# Side-chain requirements of a minibinder against Hfq

Target, the RNA-binding protein Hfq: MAERSQNLQDLFLNSVRKSKNPLTIFLINGVKLTGVVTSFDNFCVLLRRDGHSQLVYKHAISTIMPSQPVQMFDGEESQGA

Starting design, a 74-residue minibinder: SEEEELSEEEFEKIRREIEEKIREFFEELRKNYGGGGPPPVTIEFPAEFVSERVEKLILKLFREGEEEFLRELQ

A model of the two together, with the target as the first chain:
Amino acid sequence: MAERSQNLQDLFLNSVRKSKNPLTIFLINGVKLTGVVTSFDNFCVLLRRDGHSQLVYKHAISTIMPSQPVQMFDGEESQGA
Amino acid sequence: SEEEELSEEEFEKIRREIEEKIREFFEELRKNYGGGGPPPVTIEFPAEFVSERVEKLILKLFREGEEEFLRELQ
């Protein structure tokens, strides 16, 4: 199964969705959209912008830029005793 | 009771509008595959479409639309 690469994408999208970290999505037609991810699947991302919902087709995405750094799996060292 | 019926009627109207927008999206995508124009990139939905129930419906209907589109390419 090719779920490994989808898992990384899912981790990223879940992280920004849960943290409400705004994304800037650059589309292949040169348009740029900024908003918060509310939901997603294998084919698209739902972006909340100014009270509107906008479906973004994943094949039309050129680049995604989060507003804040994204931590997906870098667990900090456990606090020492 | 009337609130429940009105809610379902409103939901069905929303579903039909979502279906139409998605159909238009894949019609444009089909034109793009034939070299006839720019690819569609997004679908914008009105503010009343911002609820968890409606968002789940959008994702479901979009997935179904793409599956049908891909079958038509065969």
């Amino acid at each position: 199964m090719a779920e490994r690469s989808q898992n990384l994408q899912d981790l990223f999208l879940n992280s920004v969705r849960k943290s409400k970290n705004p994304l800037t999505i650059f589309l292949i037609n040169g348009v740029k959209l900024t908003g918060v991810v509310t939901s997603f699947d294998n084919f698209c991302v739902l972006l909340r912008r100014d009270g509107h919902s906008q479906l973004v087709y994943k094949h039309a995405i050129s680049t995604i830029m989060p507003s804040q750094p994204v931590q997906m799996f870098d667990g900090e060292e456990s606090q020492g005793a | 009771s009337e609130e429940e019926e009105l809610s379902e009627e409103e939901f069905e109207k929303i579903r039909r509008e979502i279906e139409e927008k998605i159909r238009e999206f894949f019609e444009e995508l089909r034109k793009n595959y034939g070299g006839g124009g720019p690819p569609p990139v997004t679908i914008e939905f009105p503010a009343e479409f911002v609820s968890e129930r409606v968002e789940k419906l959008i994702l479901k209907l979009f997935r179904e639309g793409e599956e049908e589109f891909l079958r038509e390419l065969q």

The site lay mostly on the β-strands of Hfq and their adjoining loops. Binder Val41, Ile43 and Phe45 paired through backbone hydrogen bonds with target Tyr57, Leu55 and Ser53, respectively. The binder's second helix covered target Phe40, Phe43, Cys44 and Leu46, and its first helix reached target Tyr57.

All structures and binding outcomes described here were computational predictions, and none was measured. Each mutant was compared with its parent, the best design at that point.

## The paired strand and the helix beside it

I58V shortened a side chain in the binder's second helix that only grazed target Leu46 and Leu55. The mutation was expected to hurt binding. Valine grazed the same residues, but binder Leu29 lost contact with target Tyr57, as did binder Phe62 with target Phe43. The missing methyl group may have helped to position the helices.

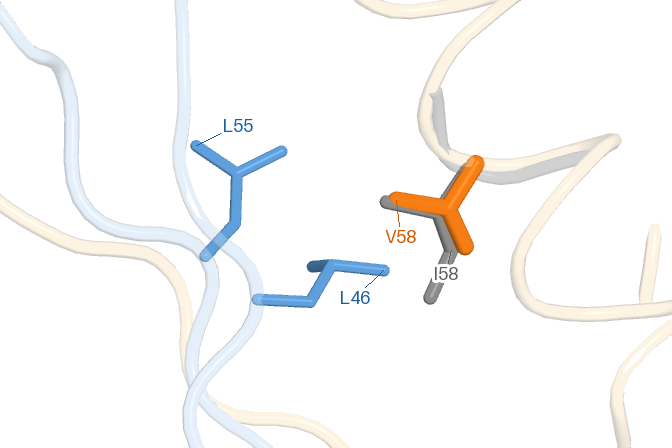
I58V beside target Leu46 and Leu55, with the old side chain in gray, the new one in orange and target residues in blue. In every panel, a dashed line is a polar contact in that particular model; the text counts only contacts that most of the models share.

V41I enlarged the loop residue preceding the binder's strand, where valine rested against target Leu27, Asn29 and Ala60 and paired with target Tyr57. This was expected to hurt greatly. Isoleucine kept those contacts and binder Ala47 reached target Gly51, but the helix contacts lost with I58V were lost again. The site may have had little room for an extra carbon.

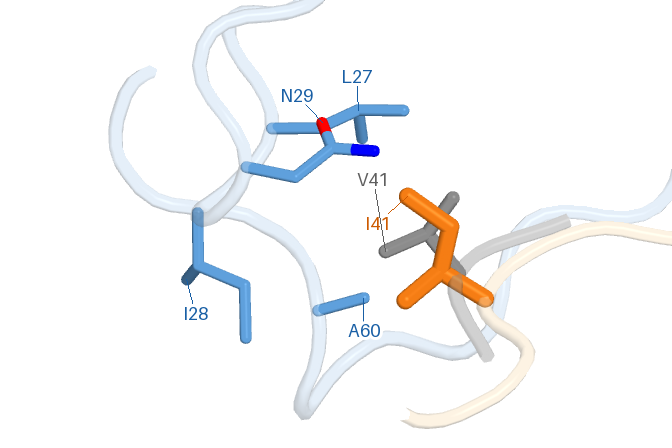
V41I with target Leu27, Ile28, Asn29 and Ala60.

E44H+V50E altered binder Glu44, which lay on the strand against target Gln54, and binder Val50, a loop residue touching target Arg48, His52 and Ser53. The pair was expected to hurt. Histidine hydrogen-bonded to target Gln54, while binder Thr42 lost its hold on that residue. The new glutamate gave up valine's packing and made a backbone hydrogen bond to target Arg48. Either loss could have been responsible.

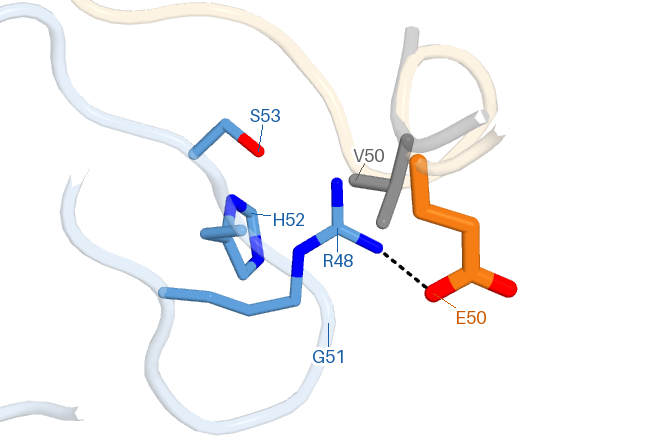
V50E with target Arg48, Gly51, His52 and Ser53.

L59F placed an aromatic ring on the binder's second helix, where leucine sat against target Phe40 and Leu46. It was expected to hurt severely. The ring additionally reached target Ser39, Asp41, Cys44 and Leu55, and binder Ala47 paired with target Gly51, but binder Leu29, Val41 and Val50 each lost a packing partner. The added bulk probably shifted the binder's seating.

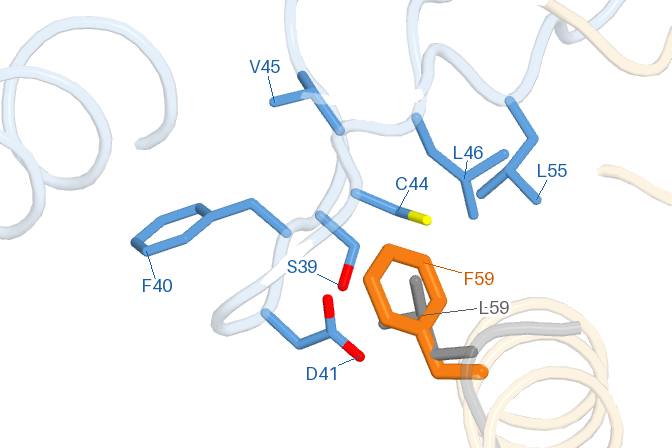
L59F with target Ser39, Phe40, Asp41, Cys44, Leu46 and Leu55.

## Around target Tyr57 and Gln54

E66A removed a second-helix carboxylate from the binder; the glutamate had touched target Phe43 and Tyr57 and hydrogen-bonded to the latter. The mutation was expected to help, and this mutant became the parent. Alanine touched only target Phe43, which binder Glu67 and Leu70 now also reached. A small, helix-favoring residue may have let the helix settle against that ring, outweighing the lost hydrogen bond.

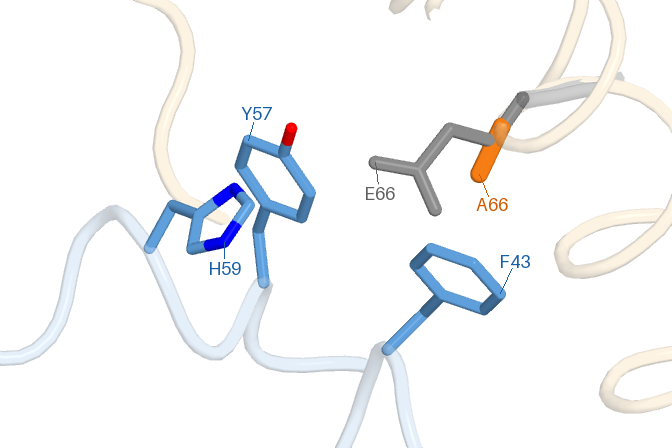
E66A with target Phe43, Tyr57 and His59.

E44D shortened the binder's acidic strand residue lying against target Gln54. It was expected to make little difference and was not retained. Aspartate kept the contact and gained a hydrogen bond to target Gln54 while binder Thr42 lost its own, suggesting an even exchange.

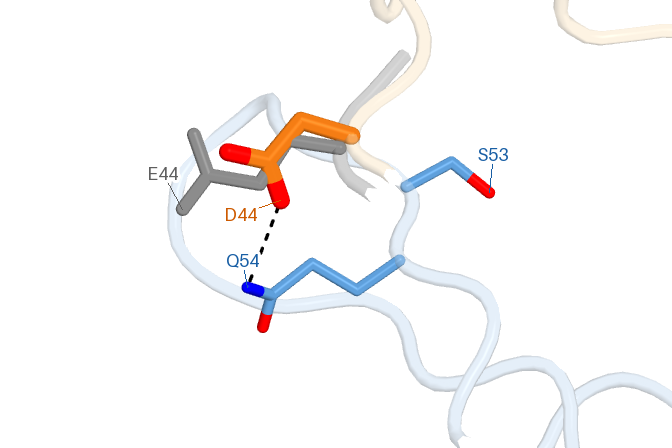
E44D with target Ser53 and Gln54.

V41I was then made in the parent carrying E66A, where valine still touched target Leu27, Asn29 and Ala60 and paired with target Tyr57. Once more it was expected to hurt greatly. The contacts were unchanged and did not explain the result, although its recurrence suggested a poor fit for isoleucine itself.

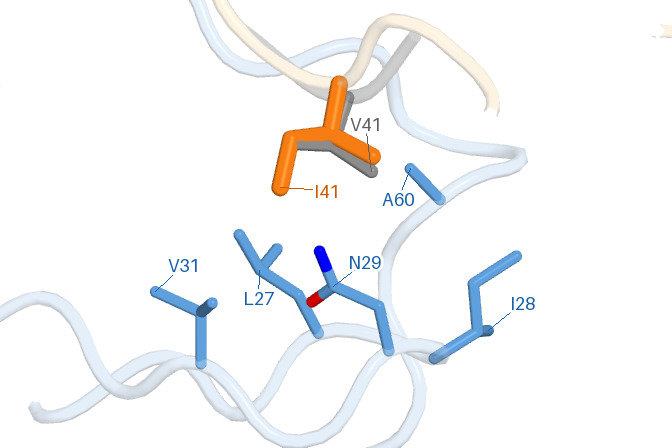
V41I with target Leu27, Ile28, Asn29, Val31 and Ala60.

V41T exchanged a methyl group for a hydroxyl on the same binder valine, among the same target neighbors. This was expected to help, and it was carried forward with E66A. Threonine kept the backbone bond to target Tyr57 and the contact with target Ala60, but no longer leaned on target Leu27 or Asn29. The position seemed to favor valine's size, perhaps with some polarity at a partly exposed edge, though no new contact accounted for the gain.

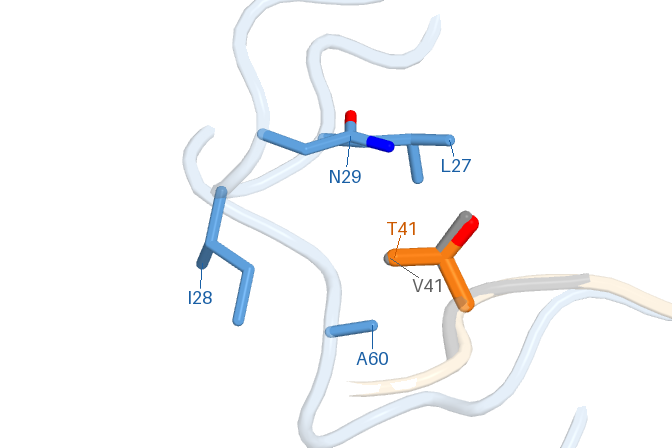
V41T with target Leu27, Ile28, Asn29 and Ala60.

## The strand, its following loop and target Phe43

I43Q+F45H made two binder strand residues more polar. Isoleucine had paired with and rested on target Leu55, and phenylalanine had paired with target Ser53. Together the mutations were expected to hurt severely, and the binder could no longer be placed reliably on Hfq. The strand may have needed hydrophobic support, but this mutant could not separate the two positions.

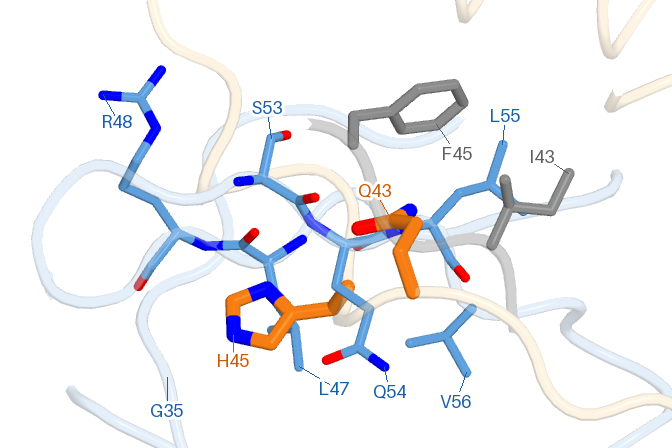
I43Q+F45H laid onto the parent's pose, with target Arg48, Ser53, Gln54, Leu55 and Val56.

E20R+V50A reversed a charge in the binder's first helix, at a position without lasting target contact, and trimmed the loop valine, which in this parent touched target Arg48 and bonded to it through the backbone. The combination was expected to help and became the parent. Arginine likewise made no stable contact, while alanine lay against target Arg48 and His52. Binder Phe45 and Ala47 gained backbone hydrogen bonds to target His52, with Ala47 also resting on it. A smaller side chain plausibly let the loop approach, although neither mutation was tested alone.

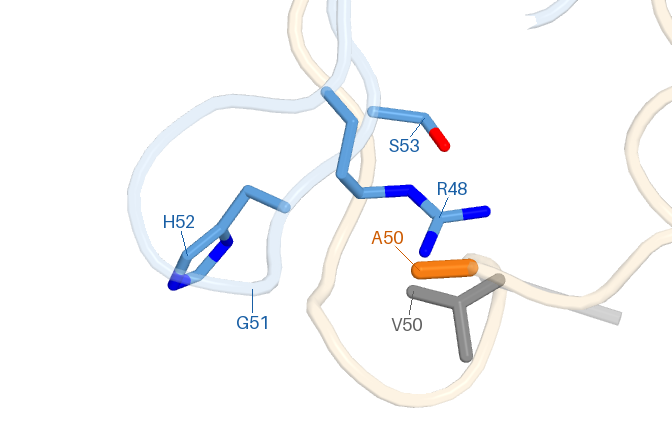
V50A with target Arg48, Gly51, His52 and Ser53.

R63L replaced an arginine of the binder's second helix that lay against target Phe43. It was expected neither to help nor to hurt, so the parent was kept. Leucine preserved the contact, though binder Glu67 lost its own with that ring. The arginine's aliphatic stem had probably supplied much the same surface.

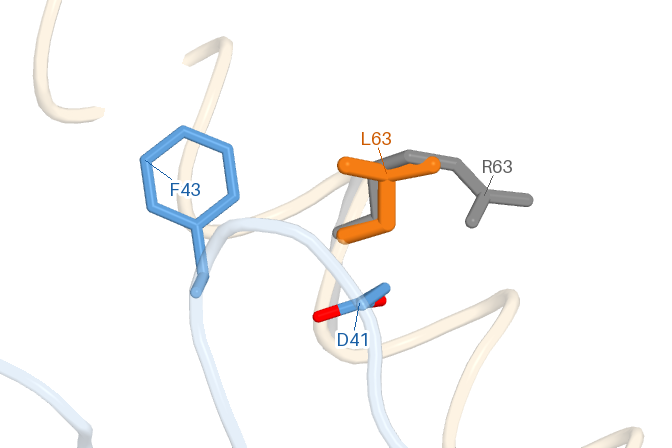
R63L with target Asp41 and Phe43.

F45H was made alone, at a binder residue whose backbone now bonded to target His52 and Ser53. The mutation was expected to hurt greatly, leaving no dependable model of the complex. Because histidine could make the same backbone bonds, the contacts did not explain this; the phenyl ring may have braced the strand against the binder's own core.

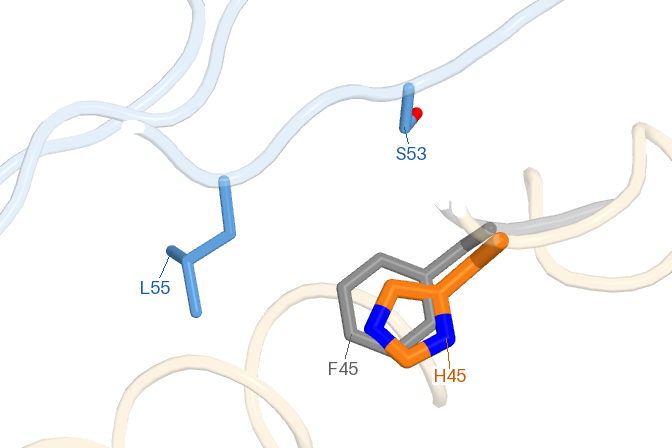
F45H with target Ser53 and Leu55.

## The sheet around target Leu46 and Leu55

L59F was introduced into the current parent, whose leucine touched target Ser39, Phe40 and Leu46. Here too it was expected to hurt severely. The ring added target Asp41 and Cys44, but hydrogen bonds disappeared between binder Glu44 and target Gln54, and from binder Phe45 and Ala47 to target His52. Bulk beneath the helix again appeared to disturb distant contacts.

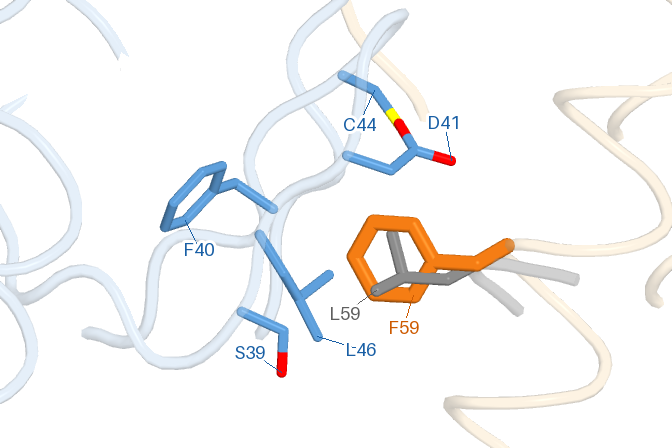
L59F with target Ser39, Phe40, Asp41, Cys44 and Leu46.

T42S+F45H changed binder Thr42, which hydrogen-bonded to target Gln54 and touched both it and target Val56, together with the phenylalanine bonded to target His52 and Ser53. The two were expected to hurt greatly, and the bound arrangement became uncertain. F45H alone had done as much, so the effect of serine remained unknown.

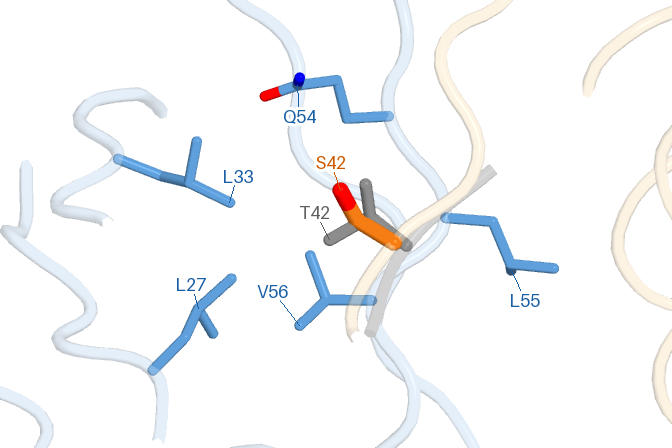
T42S with target Leu27, Leu33, Gln54, Leu55 and Val56.

L59Y substituted tyrosine for the binder leucine against target Ser39, Phe40 and Leu46. It was expected to hurt by a wide margin. Tyrosine hydrogen-bonded to target Ser39 and reached target Asp41 and Cys44, but left target Phe40. Binder Ile43 lost its packing against target Leu55, and the backbone bonds to target His52 vanished. As with phenylalanine, the ring was probably too large.

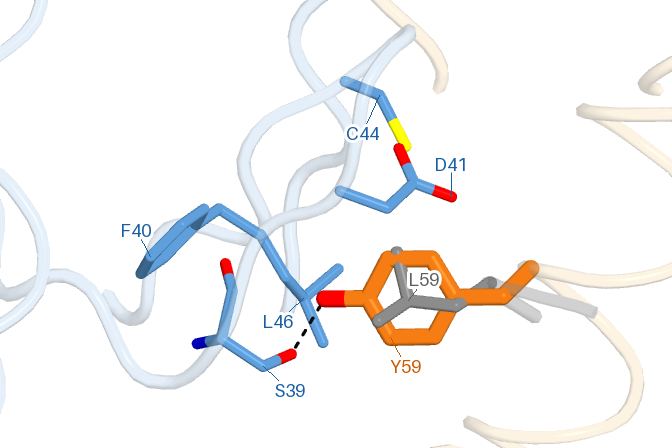
L59Y with target Ser39, Phe40, Asp41, Cys44 and Leu46.

I43K put a charge on the binder's strand, where isoleucine paired with and rested on target Leu55. This was expected to hurt. Lysine retained the pairing but not the packing, and the bonds from binder Glu44 to target Gln54 and from the binder backbone to target His52 were lost. A branched hydrophobic side chain probably held the strand more steadily.

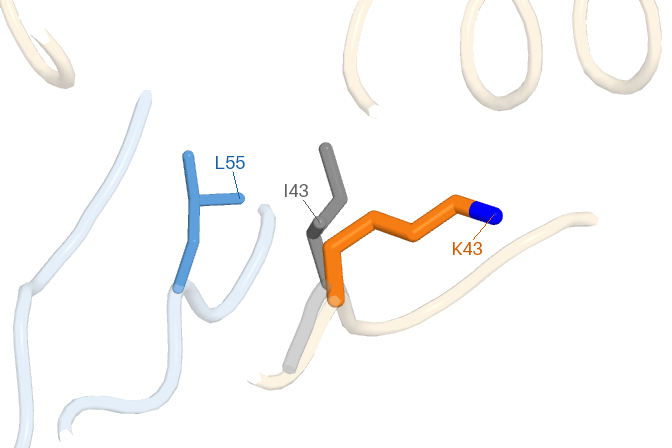
I43K with target Leu55.

L59M+F62L altered two residues of the binder's second helix: the leucine against target Ser39, Phe40 and Leu46, and the phenylalanine among target Phe43, Cys44, Leu55 and Tyr57. The double mutation was expected to hurt severely, and no trustworthy placement emerged. The helix may have lost its hydrophobic fit, although neither mutation could be blamed individually.

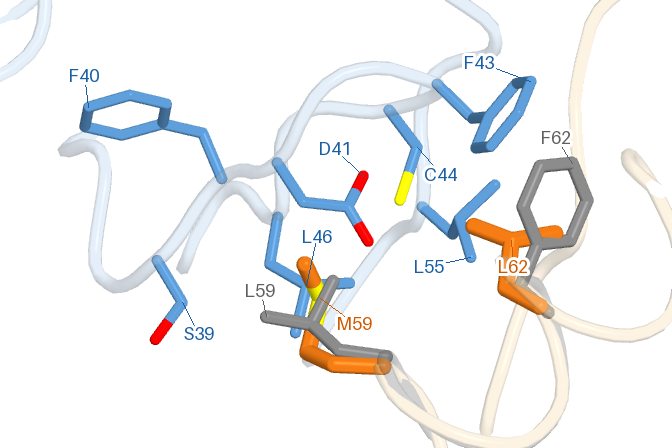
L59M+F62L laid onto the parent's pose, with target Phe40, Phe43, Cys44, Leu46 and Leu55.

## The whole interface

The best design carried E20R+V41T+V50A+E66A. Together these mutations were expected to help greatly relative to the start, and the interface was modelled with confidence.

Final design: SEEEELSEEEFEKIRREIERKIREFFEELRKNYGGGGPPPTTIEFPAEFASERVEKLILKLFREGAEEFLRELQ

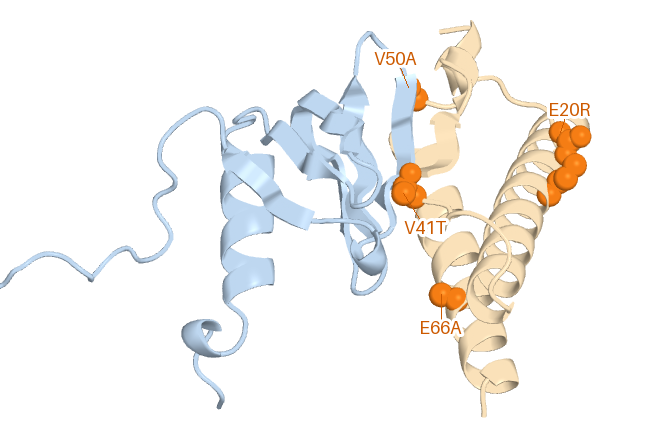
The final complex, with Hfq in pale blue, the binder in pale orange and side chains that differ from the start as orange spheres.

The predictions favored a binder that paired with target Ser53, Leu55 and Tyr57 through its backbone, supported by hydrophobic side chains at binder Ile43 and Phe45. On the second helix, they favored keeping binder Ile58 and Leu59 over target Leu46. Binder Phe62 lay among target Phe43, Cys44, Leu55 and Tyr57, and binder Glu55 formed a salt bridge with target Arg48, though neither was varied alone.

Small side chains were preferred at the margins: threonine at binder position 41, alanine at 66 and, in combination with E20R, alanine at 50. Binder positions 44 and 63 tolerated aspartate and leucine, respectively. The predictions disfavored isoleucine at 41, lysine at 43, histidine at 45, valine at 58 and aromatic rings at 59, where extra local contacts came with losses elsewhere in the interface.